Student: The binder covers a mostly helical surface on a bacterial UPF0033 domain-containing protein, along with a cysteine in an adjoining loop.

The target sequence is MSAAAEAAMPLVDLSTYGCPLHYVKARQALSRMAPGERVAFLFSAGESAEQVRASLAEDGHRVLSVRPHGDTLQVEVAKAD

The starting minibinder, 86 residues long, is SRERLRREAEEIIRQIEAMLADPNVSEATQSRIIIRGVQIQQRALKAGLVSGEREFEAAMERASSARQFARDNLAIHRAALRELNQ

Predicted starting complex, target first:
Amino acid sequence: MSAAAEAAMPLVDLSTYGCPLHYVKARQALSRMAPGERVAFLFSAGESAEQVRASLAEDGHRVLSVRPHGDTLQVEVAKAD
Amino acid sequence: SRERLRREAEEIIRQIEAMLADPNVSEATQSRIIIRGVQIQQRALKAGLVSGEREFEAAMERASSARQFARDNLAIHRAALRELNQ
């Protein structure tokens, strides 16, 4: 039962959103989560993606990893406590 | 502080107005303006200095483009500024 939650981090594809909607939608997804829960976002790469990562960190969330994913960037985040 | 939030609300209103008037504003600049506006409103709500949490959440929910979201936020910031001036 719990193994599925640990192995299956939700993936939220925001790569089709331009700025700043990807930040807005990422905030919405995080607002529905419990502290410490993890989620992976897909963002369109570039300066705006870096700005969103920085803004989520400024909001207190933990950026766990950043990885290329095709033409997008996969960013794993843990909800602030 | 209320005075800092008032100044920030006044500035973010001007920045959003300028953005909406100029179709050539870069994606990065639009992002900076709107993210700052969201963070300003969140701080004001968290401090209990403005009302309108439902309107803020509704704007986030219906956001479908940067410029549409900016227009909704302009109304929100104007209402917030009126409260901060009381």

Tutor: Every swap is made in the binder, and each mutant is compared with the current lead, the best design so far. The structures and binding outcomes are computational estimates, and none has been measured.

Student: What about Ile34 to Trp with Ala63 to Ile? Ile34 rests on target Pro20, and Ala63 has a backbone hydrogen bond with target Lys25.

Tutor: The pair is predicted to be very damaging. No reliable bound arrangement emerges. Crowding by larger side chains is plausible, but neither swap can be singled out.

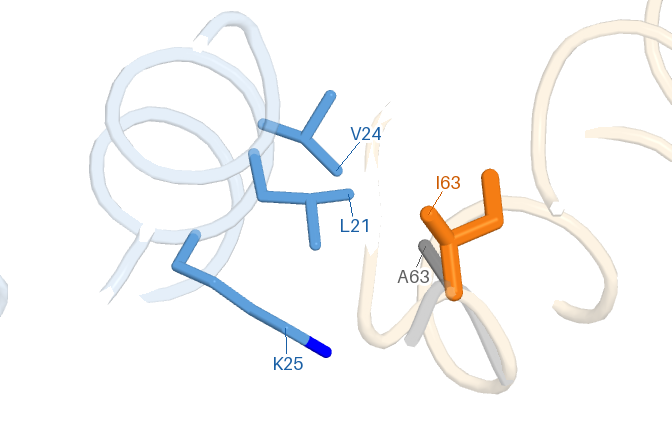
Ala63 to Ile is overlaid on the earlier pose near target Leu21, Val24 and Lys25, with the old side chain gray, the new one orange and target residues blue. In every panel, a dashed line is a polar contact in that particular model; only those that persist from model to model count as bonds in the text.

Student: And Glu27 to Gln? The glutamate only grazes target Cys19.

Tutor: That is predicted to be harmless. Gln27 lies against that cysteine and hydrogen-bonds to its backbone, but without clear benefit, so the starting design stays.

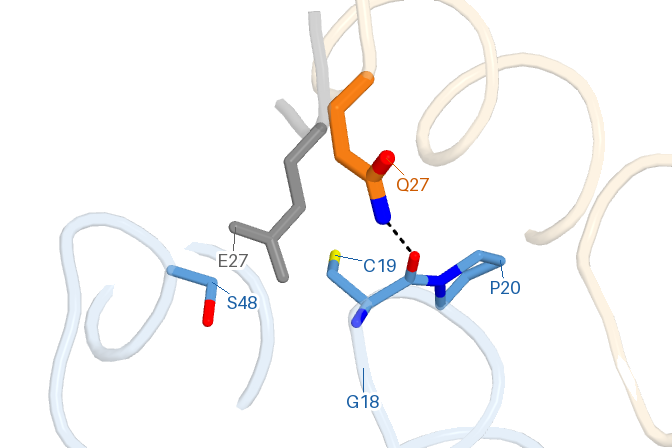
Glu27 to Gln is shown beside target Cys19 and Pro20.

Student: Gln42 hydrogen-bonds to target Arg27. What does Gln42 to Gly do?

Tutor: It outperforms the start in silico and becomes the current lead. Gly42 hardly reaches the arginine, while binder Glu61 now nestles against target Gln28. Removing the side chain may let the surfaces settle together.

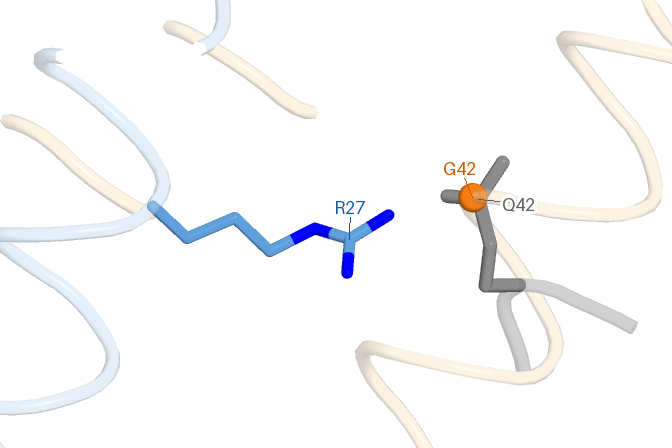
Gln42 to Gly is shown beside target Arg27.

Student: How about Ser31 to Val with Gln39 to His? In the current lead, Ser31 touches target Pro20, and Gln39 hydrogen-bonds to target Tyr23, Asp59 and the Ser55 backbone.

Tutor: This mutant underperforms badly in silico. Val31 adds contact with target Cys19, and His39 keeps those bonds except the backbone one. Binder Ile35 loses target Gln51, and binder Ala66 loses target Pro20, suggesting that the added bulk shifts the fit.

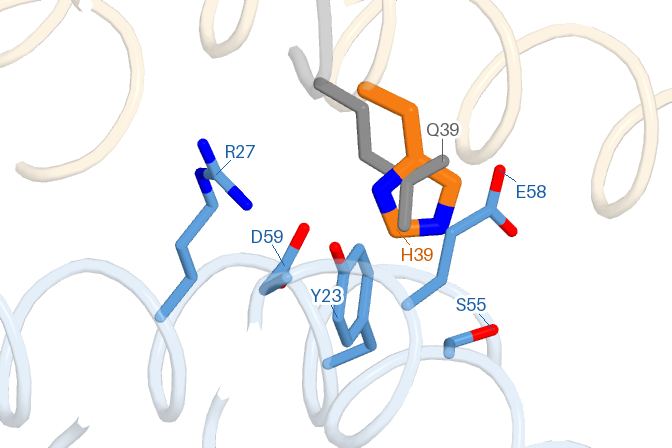
Gln39 to His appears among target Tyr23, Ser55, Glu58 and Asp59.

Student: Take Glu57 to Lys with Phe69 to Tyr. Glu57 skims target Gln28 and Ser31, while Phe69 leans on target Val24.

Tutor: The pair is predicted to be tolerated, leaving the current lead unchanged. Both positions keep similar contacts, probably because one is peripheral and the other retains its ring.

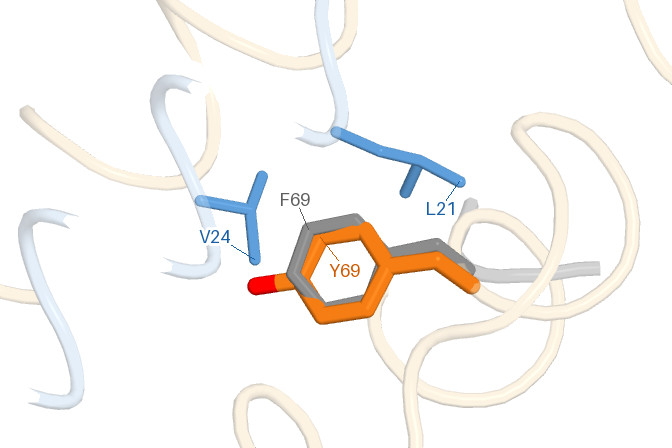
Phe69 to Tyr is shown with target Leu21 and Val24.

Student: What of Glu57 to Leu, at that same edge, with Ala66 to Pro? Ala66 sits against target Pro20.

Tutor: Together they are predicted to be helpful, and both carry forward. Leu57 only brushes target Ser31, Pro66 keeps the alanine's contact, and binder Gln39 gains target Glu58. Proline may steady the start of its helix, though its contribution isn't isolated.

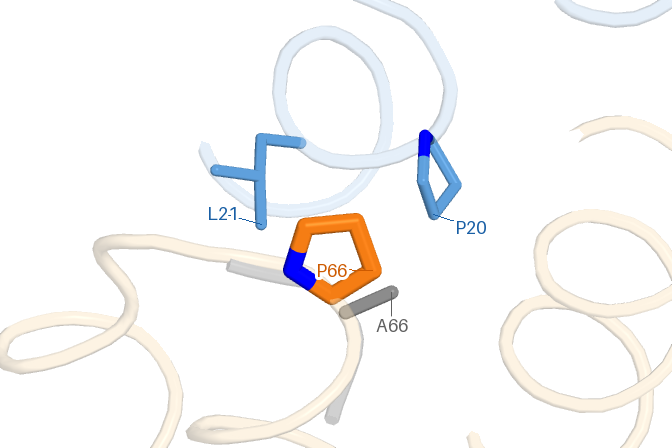
Ala66 to Pro appears beside target Pro20 and Leu21.

Student: And Ser31 to Met with Ile35 to Trp? Ser31 touches target Pro20 and now hydrogen-bonds to the target's Cys19 backbone. Ile35 fits against target Pro20, Tyr23 and Gln51.

Tutor: That is predicted to be severely harmful. The binder has no dependable placement, perhaps because this patch lacks room for such large groups.

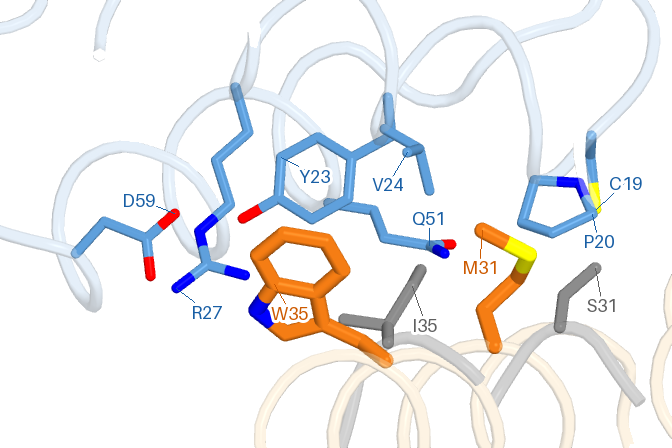
Ser31 to Met and Ile35 to Trp are drawn with target Cys19, Pro20, Tyr23 and Gln51.

Student: What about Ala63 to Glu with Phe69 to Leu? The originals meet target Lys25 and Val24, respectively.

Tutor: In silico, the mutant underperforms. Glu63 gains a salt bridge to target Lys25 and a hydrogen bond to target Tyr17, while Leu69 moves to target Pro20 and Leu21. However, binder Gln39 loses its hydrogen bond to target Tyr23, and binder Met60 its backbone bond with target Lys25. The new contacts may come at the expense of better ones.

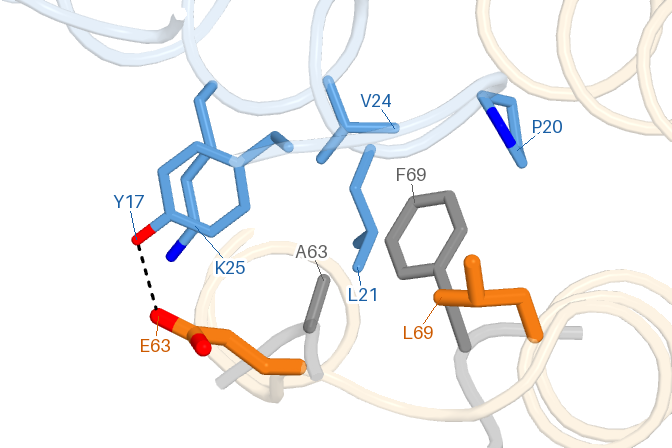
Ala63 to Glu and Phe69 to Leu appear with target Tyr17, Pro20, Leu21, Val24 and Lys25.

Student: Consider Ile35 to Val with Ala63 to Trp, where the old residues meet the target's Pro20 patch and Lys25.

Tutor: They are predicted to be highly damaging together. Val35 no longer reaches target Gln51, and Trp63 lies on target Pro20 and Leu21. Despite a new salt bridge from binder Arg43 to target Glu58, binder Gln39 loses its bonds to target Tyr23 and Asp59. The binder seems to sit differently.

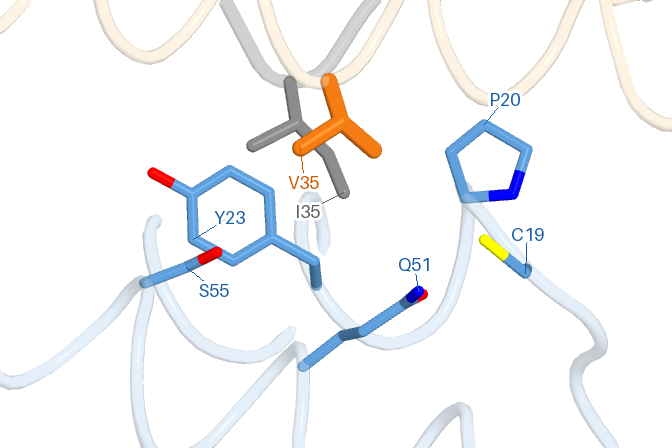
Ile35 to Val is shown with target Pro20, Tyr23 and Gln51.

Student: And Ile35 to Trp on that patch, with Phe69 to Leu at the contact with target Val24?

Tutor: It underperforms by a wide margin in silico. No convincing complex is modelled, and tryptophan's bulk is again a suspect.

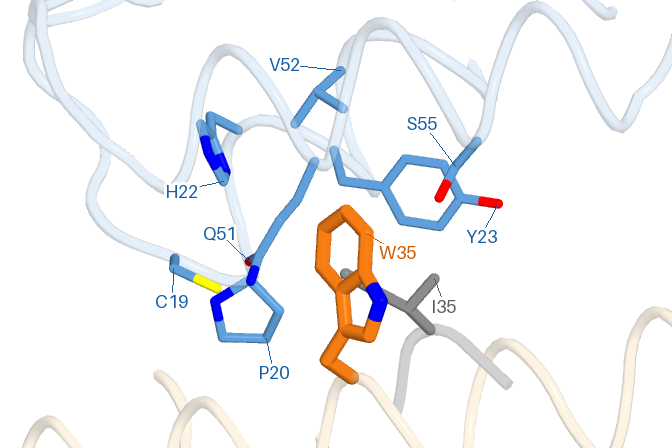
Ile35 to Trp is drawn near target Pro20, Tyr23 and Gln51.

Student: What does Ile34 to Leu do alone, where isoleucine touches target Pro20?

Tutor: It is predicted to be harmful. Leucine still touches that proline, so the contacts don't explain the drop. Isoleucine's branching may simply fit better.

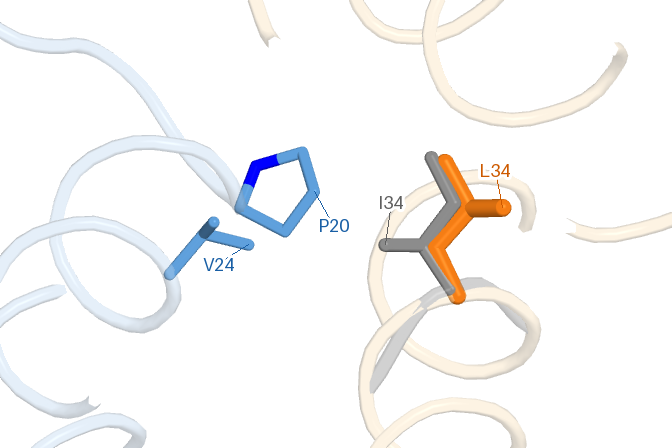
Ile34 to Leu appears beside target Pro20 and Val24.

Student: How about Ser64 to Glu with Asn73 to Leu? Ser64 grazes target Leu21, and Asn73 has no consistent target contact.

Tutor: The combination is predicted to be advantageous and becomes the current lead. Contacts at both positions are unchanged, leaving the gain unexplained. Leucine might favor the binder's helix more than asparagine does.

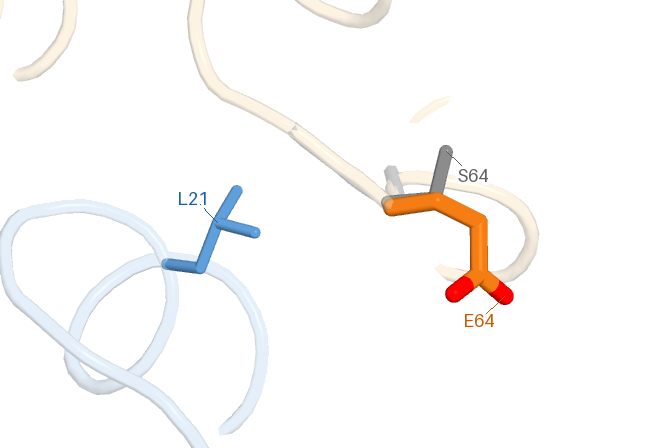
Ser64 to Glu is shown near target Leu21.

Student: Phe56 makes only glancing contact with target Arg27. What about Phe56 to Arg?

Tutor: That swap underperforms in silico. It puts a positive charge near the target's arginine, so repulsion is a likely cause.

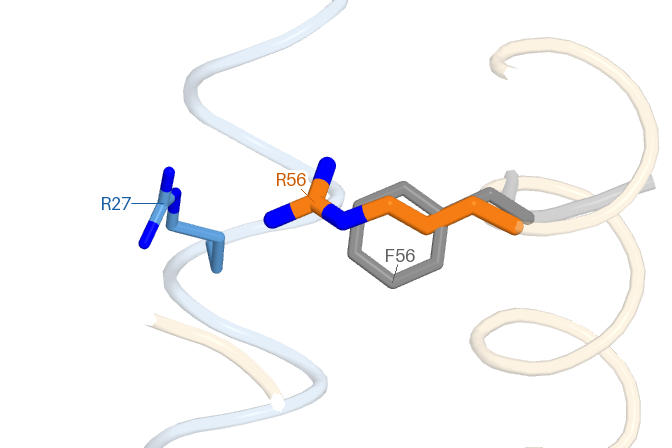
Phe56 to Arg is shown beside target Arg27.

Student: And Glu61 to Thr with Ser65 to Phe? Glu61 touches target Gln28 and has a backbone bond with target Lys25, while Ser65 skims target Leu21.

Tutor: They are predicted to be harmless, but aren't kept. Thr61 preserves the backbone bond and hydrogen-bonds to target Gln28. Phe65 still scarcely meets the target, so its ring probably adds little.

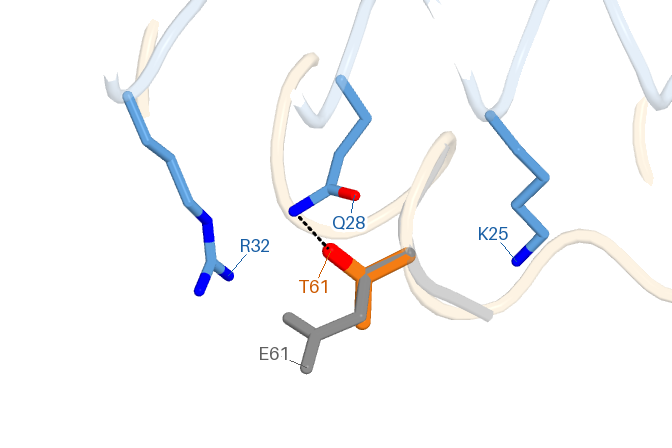
Glu61 to Thr appears with target Lys25, Gln28 and Arg32.

Student: What of Ile35 to Trp with Ala63 to Gln, at the contacts with the target's Pro20 patch and Lys25?

Tutor: This pairing is predicted to be very harmful, and gives no trustworthy binding geometry. Trp35 fares badly with each partner swap, which implicates its size, although it never appears alone.

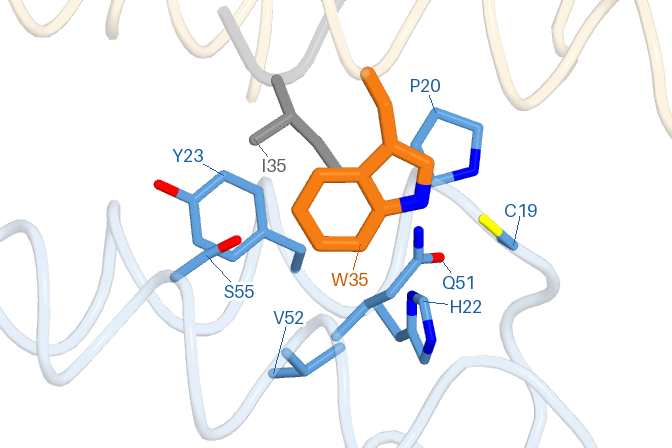
Ile35 to Trp is shown among target Pro20, Tyr23, Gln51 and Ser55.

Student: Take Val38 to Ala with Glu61 to Asp. Val38 rests on target Tyr23 and Arg27, and Glu61 meets target Lys25 and Gln28.

Tutor: In silico, it about matches the current lead, which stays. Ala38 makes only faint contact, while Asp61 keeps both partners and adds a hydrogen bond to target Gln28. Either valine contributes little or the swaps offset each other.

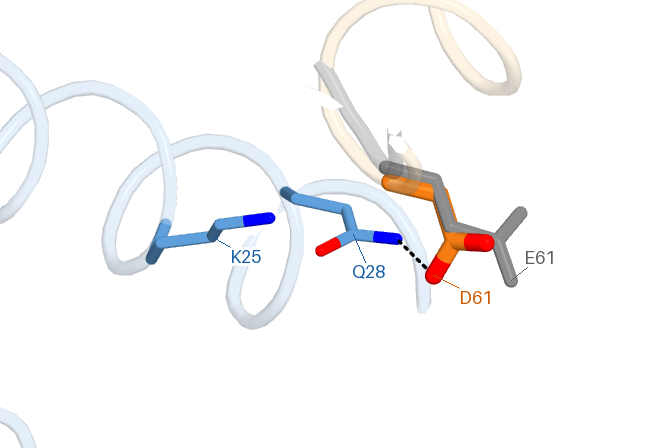
Glu61 to Asp is drawn with target Lys25 and Gln28.

Student: And Glu61 to Val alone, at those same contacts?

Tutor: It is predicted to be tolerated, with no gain to carry forward. Valine keeps both contacts, suggesting that the backbone matters more here than the charge.

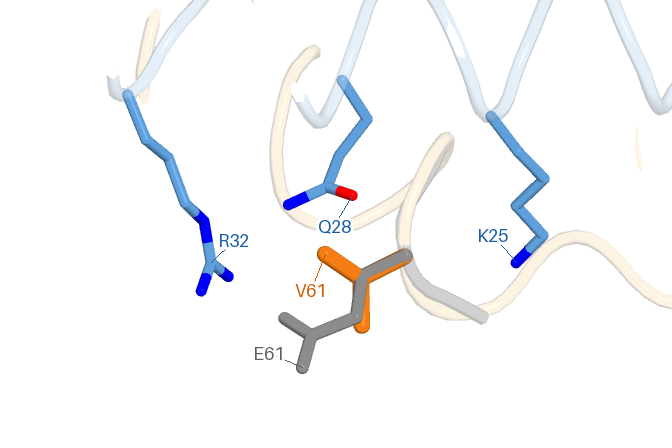
Glu61 to Val appears beside target Lys25, Gln28 and Arg32.

Student: Which design is best overall?

Tutor: The one combining Gln42 to Gly, Glu57 to Leu, Ser64 to Glu, Ala66 to Pro and Asn73 to Leu. It far outperforms the start in silico, with a confidently predicted interface.

Its sequence is SRERLRREAEEIIRQIEAMLADPNVSEATQSRIIIRGVQIQGRALKAGLVSGEREFLAAMERAESPRQFARDLLAIHRAALRELNQ

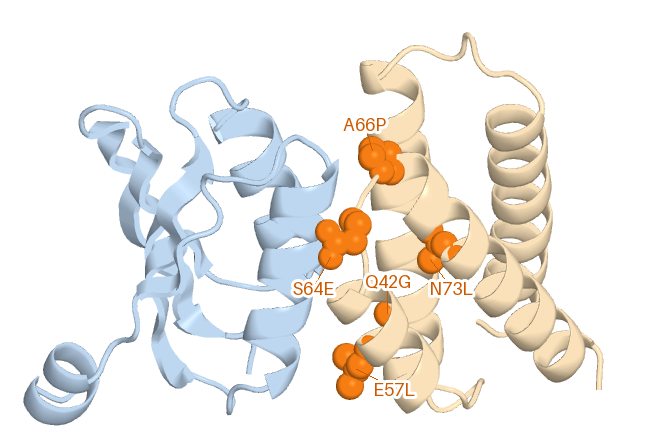
The final complex shows the target in pale blue and the binder in pale orange, with side chains that differ from the start as orange spheres.

Student: So what does this target want from a binder?

Tutor: The predictions favor a close, nonpolar fit over target Pro20, Tyr23 and Val24. The binder supplies it with isoleucines at 34 and 35, Met60, Pro66 and an aromatic ring at 69, beside a small Ser31. Binder Gln39 provides hydrogen bonds to target Tyr23, Ser55 and Asp59, while binder residues 60, 61 and 63 hold target Lys25 through backbone bonds.

In the binder, they also favor glycine over glutamine at 42 and keeping alanine at 63, while allowing variety at 57 and 61. They argue against leucine at 34 and positive charge at 56 and, from paired swaps only, against enlarging 31 or 63, resizing 35, or disturbing the bonds of Gln39.